The target is a STAS/SEC14 domain-containing protein from Imperialibacter.

Target sequence: MLSIASLIKESKTYLDKPYIKVAWHPQLNLIIHDWKGFATFEEILEVGQRTLSAVQMEHATKVLYDTRDMEVLDDRSRNYIAGEFTVKMIRAGIHYSATILPEDPFAQYTIQAIKGSMERHLPERVRYFNTVNKALDWVVSQQVIPKSGVRLVHQ

Starting binder sequence: NIEEKEKEIKEKYRILMGELIEAYLEVMRILLKAGDEKKAKIYKKHMKNLAKKIQKYFEKKLKKVRKN

Predicted structure:
């Protein structure tokens, strides 16, 4: 049984704060967010910028958000994540995201407030899970297939 | 009809939880700024427990509507 903590030990760290770890797992080709509590709006902006740097540096296409221990975010943070951050992640190359859901209703409210926007920008490529194993199995199995093989078949 | 009743229940939950969360964040900010970590921990525990009770109440209401 894999744990997020064990995956982070194998990962390159992009941010390590009391409220989150942001890491790149090179073997799984996966950005990992390990959320651990309260963050202010200014701290969320830093998380967003550091995550985008990781996506660009590593050419990441897949991200895993572990929100099980996440505290509720304020309205500005939810709006930033749902809007600017989501658009920038897609433009930077993210095609698939998996979120491990919290049991805390306050944190669930945060996720629900963001969910609609994520699903509109990445239809069928954003999924939500109750367990680490299901989230990893799905997101790791996703492949970004380049369109370079699309050709007109004419004589 | 059932879909309209479900929408109404979900909307009431969303509004109530949003108001509860705003109060929770404001009180937590005040307590933590004051350095009152003991009161912050107690308040957090009570508010999370209240949120769970409210969530269960609304889940029950949804189940009743879906059965009818």
């Amino acid at each position: 049984m894999l744990s997020i903590a064990s995956l982070i030990k194998e990962s390159k760290t992009y941010l390590d704060k009391p409220y989150i770890k942001v890491a790149w797992h090179p073997q799984l080709n996966l950005i990992i967010h390990d959320w651990k509590g309260f963050a202010t709006f200014e701290e969320i902006l830093e998380v967003g910028q550091r995550t985008l740097s990781a996506v660009q540096m590593e050419h990441a296409t897949k991200v895993l958000y572990d929100t099980r221990d996440m505290e509720v975010l304020d309205d500005r943070s939810r709006n930033y994540i749902a809007g600017e951050f989501t658009v920038k992640m897609i433009r930077a190359g993210i095609h698939y995201s998996a979120t491990i859901l919290p049991e805390d209703p306050f944190a669930q409210y945060t996720i629900q407030a963001i969910k609609g926007s994520m699903e509109r920008h990445l239809p069928e490529r954003v999924r939500y899970f109750n367990t680490v194993n299901k989230a990893l199995d799905w997101v790791v199995s996703q492949q970004v297939i380049p369109k370079s093989g699309v050709r007109l078949v004419h004589q | 009809n059932i879909e309209e009743k479900e929408k109404e229940i979900k909307e009431k939950y969303r509004i109530l939880m949003g108001e509860l969360i705003e109060a929770y964040l404001e009180v937590m900010r005040i307590l933590l700024k004051a350095g009152d970590e003991k009161k912050a921990k107690i308040y957090k525990k009570h508010m999370k427990n209240l949120a769970k009770k409210i969530q269960k109440y609304f889940e029950k209401k949804l189940k009743k509507v879906r059965k009818n």

Every structure and outcome here reflects how a prediction model sees the interface, and none is a laboratory measurement.

What does R14→E + A51→R do to the starting binder? The modelled interaction gets much weaker, and the binder can no longer be placed reliably. R14, on helix 1, only grazes the target's Y109, while A51, on helix 2, sits against target P105 and F106. Arginine may be too large for that snug site, but this trial cannot separate crowding from the charge reversal at 14.

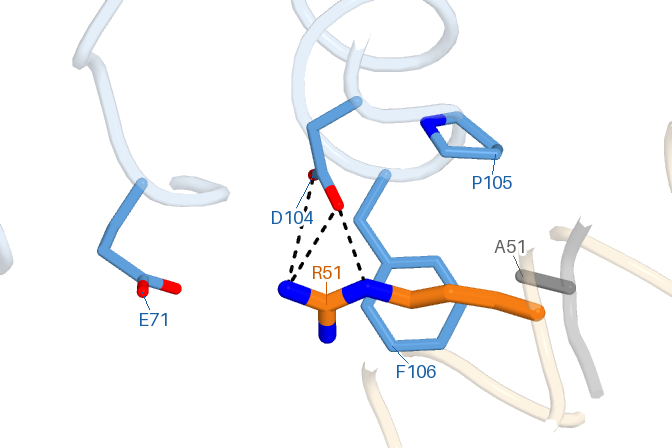
A51→R is shown with the old side chain in gray, the new one in orange, and target E71, D104, P105 and F106 in blue. The close-ups each come from a single predicted structure, whose polar contacts are dashed; the text counts only contacts that most of the models share.

How does the starting binder fare with M17→K + K52→E? The pair is heavily disfavored by the calculation, which finds no dependable arrangement. Binder M17 ordinarily covers target P105, F106 and Y109, and binder K52 leans on the same proline. Lysine at 17 would bury a charge among those rings, and glutamate at 52 could be repelled by target E103 and D104, so either may be responsible.

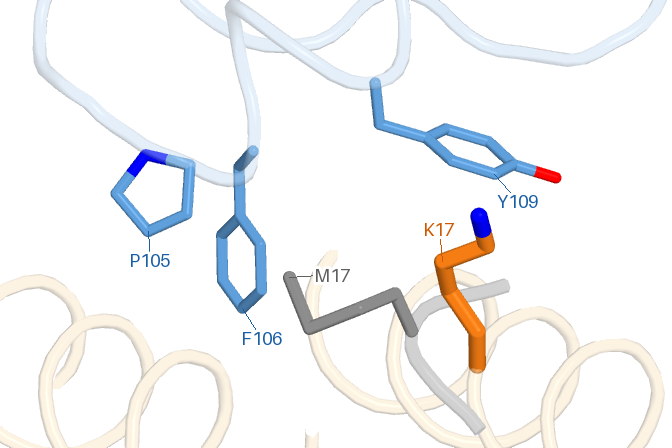
M17→K is shown beside target P105, F106 and Y109.

What follows from I21→S, on helix 1? The modelled interaction gets stronger, and this design becomes the incumbent, on which further changes are made. Isoleucine touches target V72, F106 and Y109, whereas serine keeps only the two aromatics. Since the gain comes with a lost contact, the smaller side chain may let the helix settle more comfortably against the rings.

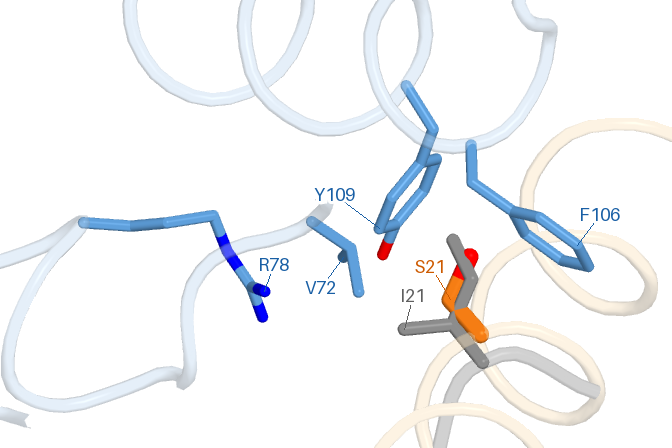
I21→S is shown among target V72, R78, F106 and Y109.

Does F58→Y, on helix 2, make a difference? The prediction stays about level, so the incumbent keeps F58. Neither ring makes lasting contact with the target, leaving the added hydroxyl without an evident partner there.

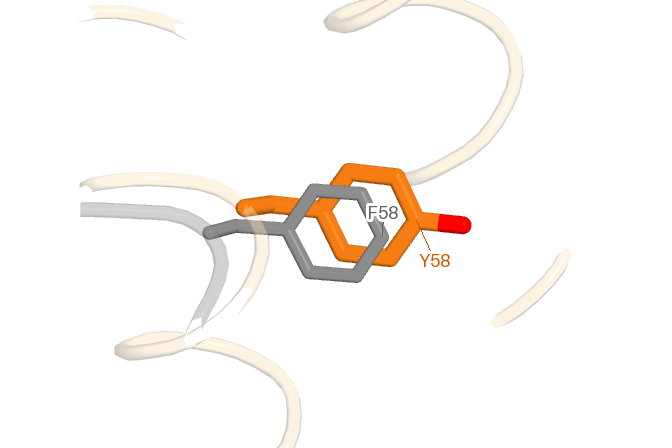
F58→Y is shown with no target residue near enough to draw.

What comes of R14→M + K52→R? The pair is favored by the calculation and joins S21 in the incumbent. Where R14 merely brushes target Y109, methionine lies against Y109, Q112 and A113, plausibly because an uncharged, flexible chain fits that helical surface better. Binder R52 retains the contact with target P105 and adds a hydrogen bond to the backbone of E103, although binder Q55 slips off the proline. Both changes add contacts, so neither can take sole credit.

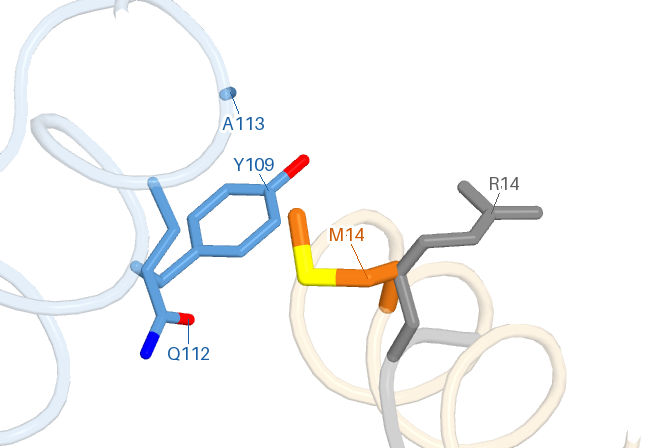
R14→M is shown with target Y109, Q112 and A113.

How does the calculation respond to E59→L? It shows no real preference, and the change is dropped. Trading an acid for a hydrophobic side chain alters this part of helix 2 chemically, but neither residue consistently reaches the target.

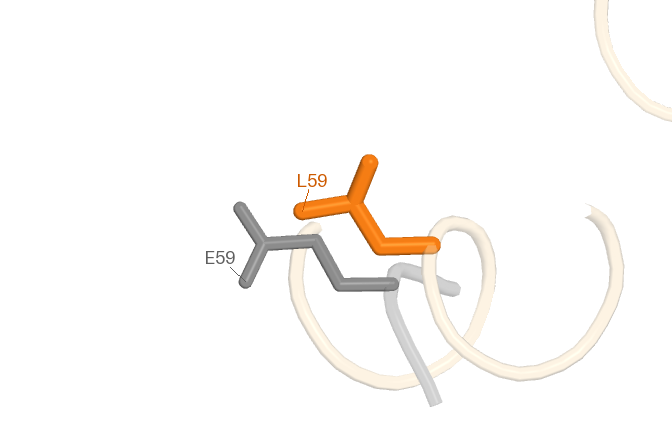
E59→L is shown without target residues, as none is close enough.

What is the effect of R29→K, on helix 1? The modelled interaction is essentially unchanged, and R29 stays. Arginine forms a salt bridge with target D74 that lysine does not maintain. That bridge therefore seems to contribute little, as is common for charge pairs exposed to water.

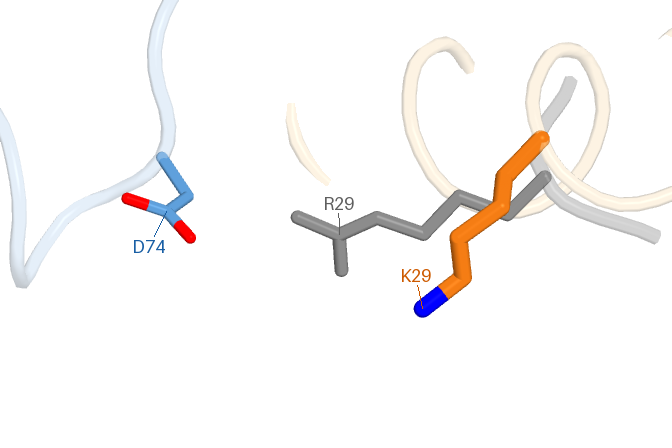
R29→K is shown near target D74.

Where does M47→Y lead? The modelled interaction gets far weaker, with no trustworthy placement of the binder. In the incumbent, M47 on helix 2 rests against target F106. Methionine can bend around that ring, while a broad, rigid tyrosine probably cannot fit the same space.

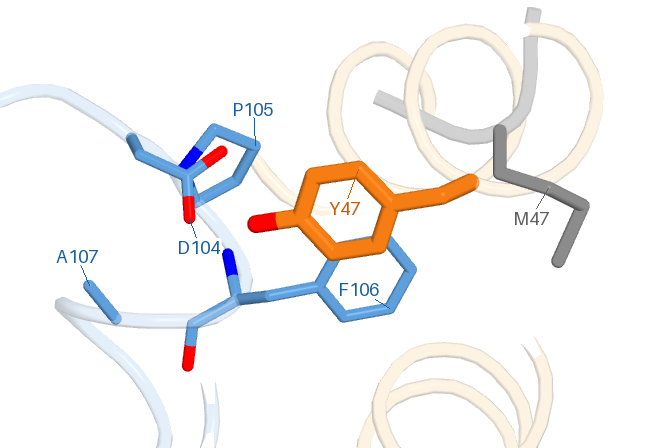
M47→Y is overlaid on the incumbent's pose, with target D104, P105, F106 and A107.

What happens in a trial of G18→A + F58→Y? The combination is strongly disfavored by the calculation, and the binder's position becomes uncertain. G18, on helix 1, only skims target Y109, and binder F58 has no stable target partner. An added methyl might crowd the target's ring, but the contacts do not explain so large a loss, especially as F58→Y alone is neutral in an earlier incumbent.

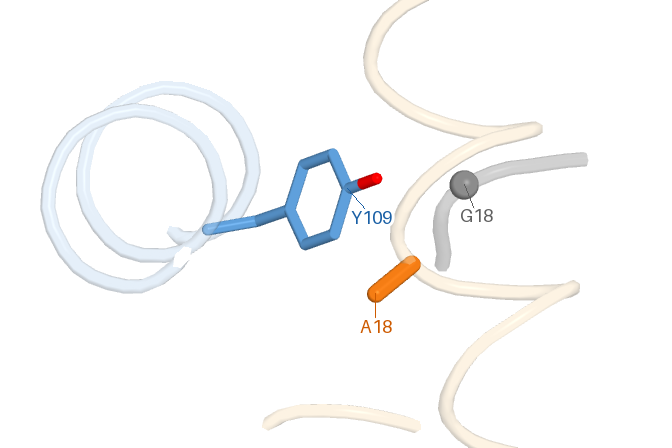
G18→A is superimposed on the incumbent's pose beside target Y109.

How does L25→I compare with the incumbent? The two come out about even in the calculation, so L25 remains. Leucine reaches from helix 1 to target F38, V72 and D74. Isoleucine, which branches closer to the backbone, keeps the latter two, suggesting that this position need not reach the ring.

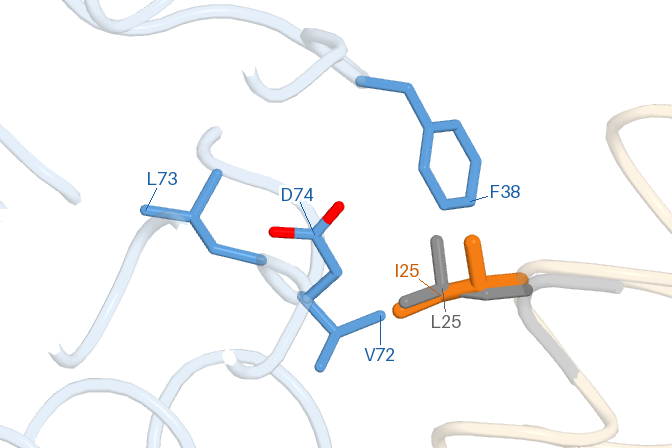
L25→I is shown with target F38, V72, L73 and D74.

What does the model make of F58→Y + L62→E? The modelled interaction weakens sharply, and no convincing complex emerges. Neither helix 2 position steadily touches the target in the incumbent, so the contacts offer no explanation. Glutamate might disturb the binder's own hydrophobic packing, though L62→E is not tested alone.

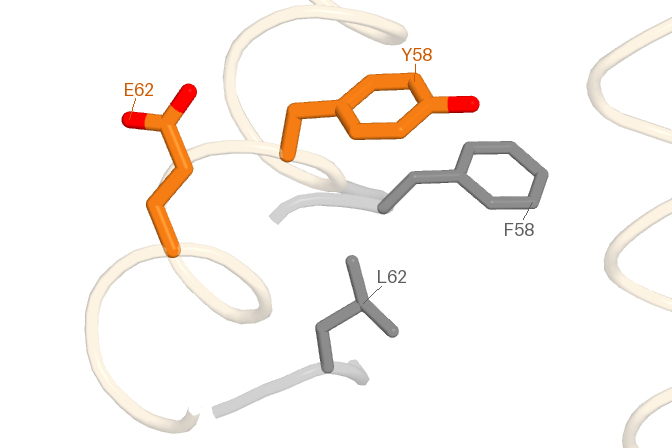
F58→Y + L62→E is laid over the incumbent's pose, with no target residue close enough to appear.

Does the charge reversal E3→K shift the prediction? It hardly moves, and the incumbent stands. This position near the start of helix 1 finds no lasting target partner with either charge.

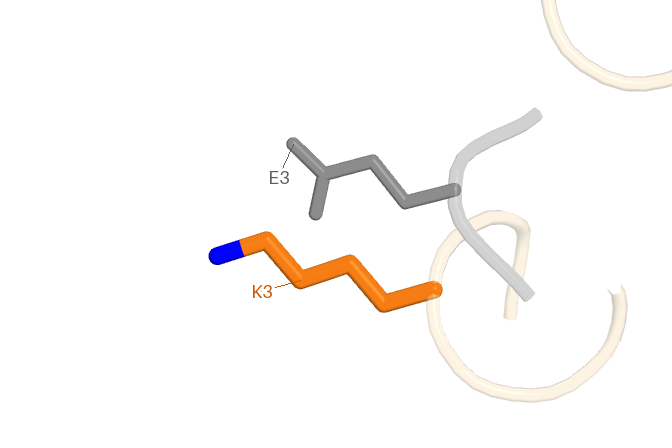
E3→K is shown with no target residue in drawing range.

What does K44→R bring to helix 2? The modelled interaction holds steady, and K44 is retained. Lysine lies against target F38 and forms a salt bridge with E71, while arginine keeps just the bridge. Either positive side chain appears adequate here.

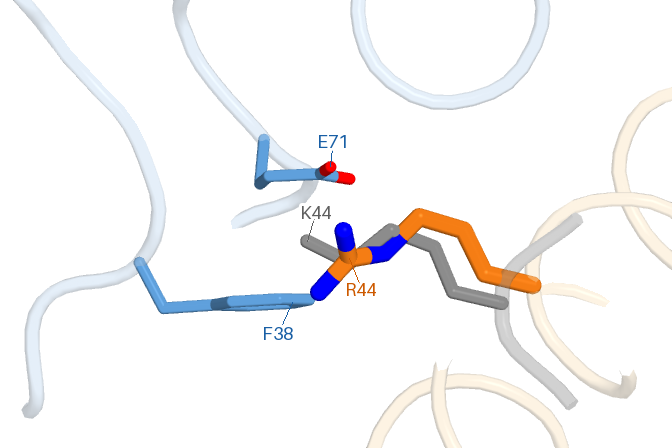
K44→R is shown next to target F38 and E71.

How does S21→A + A51→V turn out? It is heavily disfavored by the calculation. Yet binder position 21 still meets target F106 and Y109, position 51 still meets target P105 and F106, and binder E22 gains a hydrogen bond to the backbone of target D75. The contacts alone do not account for the loss. Branched valine may crowd a site suited to alanine, or the serine hydroxyl may matter in a less obvious way.

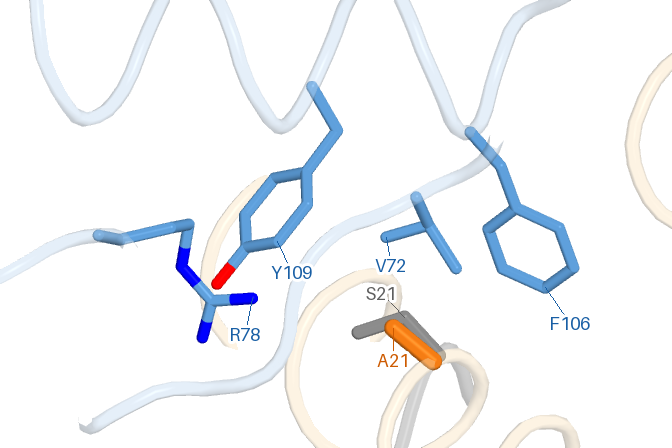
S21→A is shown among target V72, R78, F106 and Y109.

What results from S21→Y + Y24→V, about a turn apart on helix 1? The modelled interaction becomes much weaker, leaving the binder without a reliable position. In the incumbent, S21 lies against target F106 and Y109, and Y24 spans target F38, V72 and F106. The pair may overfill the first site while underfilling the second.

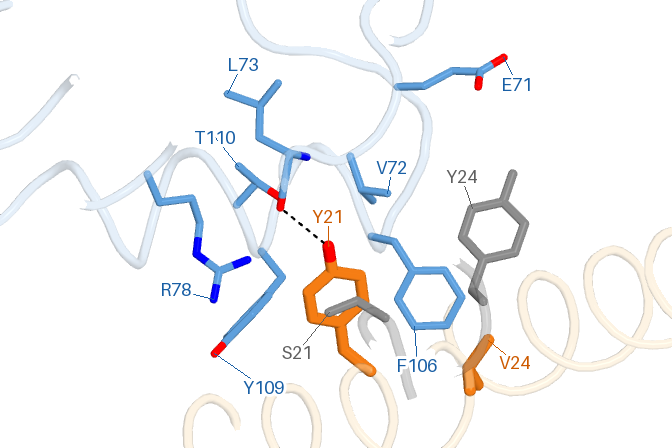
S21→Y + Y24→V is shown with target residues including E71, V72, F106 and Y109.

What about L20→I, also on helix 1? The calculation is largely indifferent, so L20 stays. Both isomers touch target F106, and hydrophobic bulk seems to matter more here than where the side chain branches.

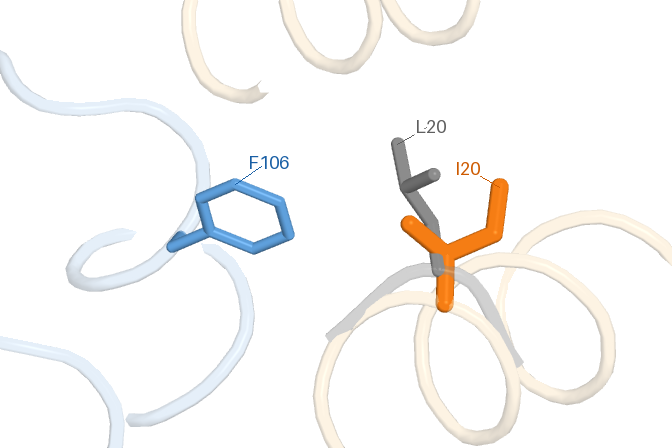
L20→I is shown beside target F106.

How does the incumbent respond to G18→A + L25→I? The modelled interaction is much the same, and neither change is kept. Alanine faintly touches target R78 as well as Y109, while isoleucine again gives up target F38 and holds V72 and D74. Alanine can evidently fit at 18, so the loss with G18→A + F58→Y may belong to that particular combination.

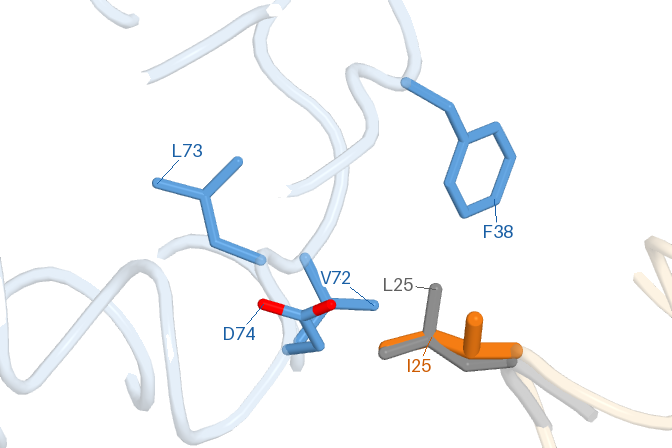
L25→I is shown amid target F38, V72, L73 and D74.

What happens with two new aromatic rings, S21→F + K48→F? They are strongly disfavored by the calculation, which cannot settle on a complex. Binder K48 normally forms salt bridges with target E71 and D104 while lying along D104 and F106. Phenylalanine cannot supply that charge, and at 21 it may also crowd target F106 and Y109, where serine fits. The trial leaves each change's share unresolved.

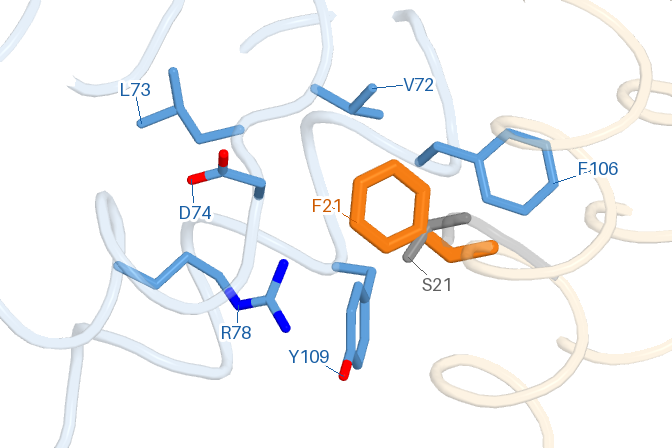
S21→F is shown with target residues including V72, R78, F106 and Y109.

How does M28→N + K44→Y fare? The modelled interaction gets weaker, and the incumbent is kept. On helix 1, the shorter, polar asparagine loses methionine's contact with target F38. Tyrosine at 44 touches target E71 and F106 and hydrogen-bonds to D104, but forfeits lysine's salt bridge and F38 contact. Binder Y24 also leaves target F38 and F106, and binder K48 loses its bridge to target E71. The new contacts apparently fail to repay this wider disruption.

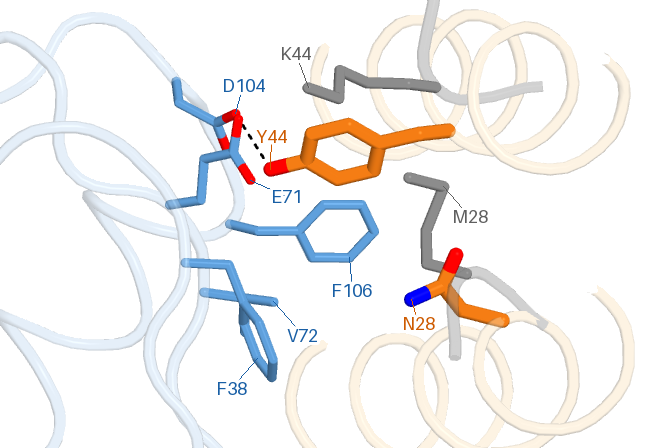
M28→N + K44→Y is shown with target F38, E71, V72, D104 and F106.

The best design overall carries I21→S + R14→M + K52→R. Its modelled interaction is much stronger than the starting binder's, and its interface is predicted with confidence.

Final binder sequence: NIEEKEKEIKEKYMILMGELSEAYLEVMRILLKAGDEKKAKIYKKHMKNLARKIQKYFEKKLKKVRKN

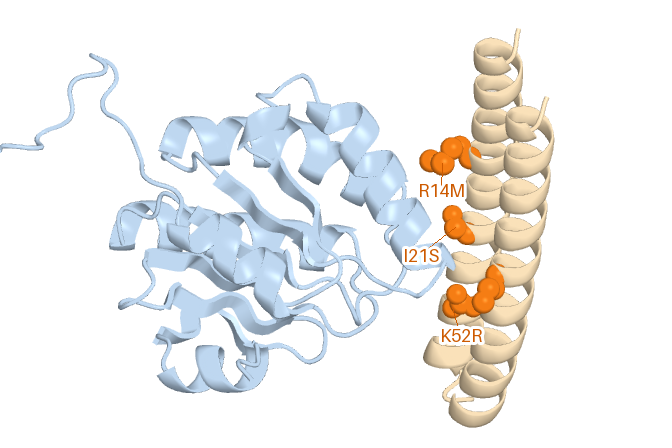
The whole final complex is shown with the target in pale blue, the binder in pale orange, and side chains that differ from the start as orange spheres.

The predictions favor a binder whose two helices surround target F106 and its neighbors P105 and Y109. Binder M17, L20, Y24 and M47 supply the hydrophobic lining, with small side chains, serine and alanine, at 21 and 51. Binder Y24, L25 and M28 cover the adjoining target patch around F38 and V72. Positive side chains at 44 and 48 pair with target E71, and the one at 48 also with D104. Binder M14 and R52, favored as a pair, extend the interface toward target Q112, A113 and the E103 backbone.

The calculation tolerates conservative changes at binder positions 20, 25, 29 and 44, but argues against tyrosine at 47. With less certainty, because the evidence comes from paired changes, it also disfavors bulk at 21 or 51, charge at 17 or 62, shorter side chains at 24 or 28, and aromatic rings in place of the positive charges at 44 and 48.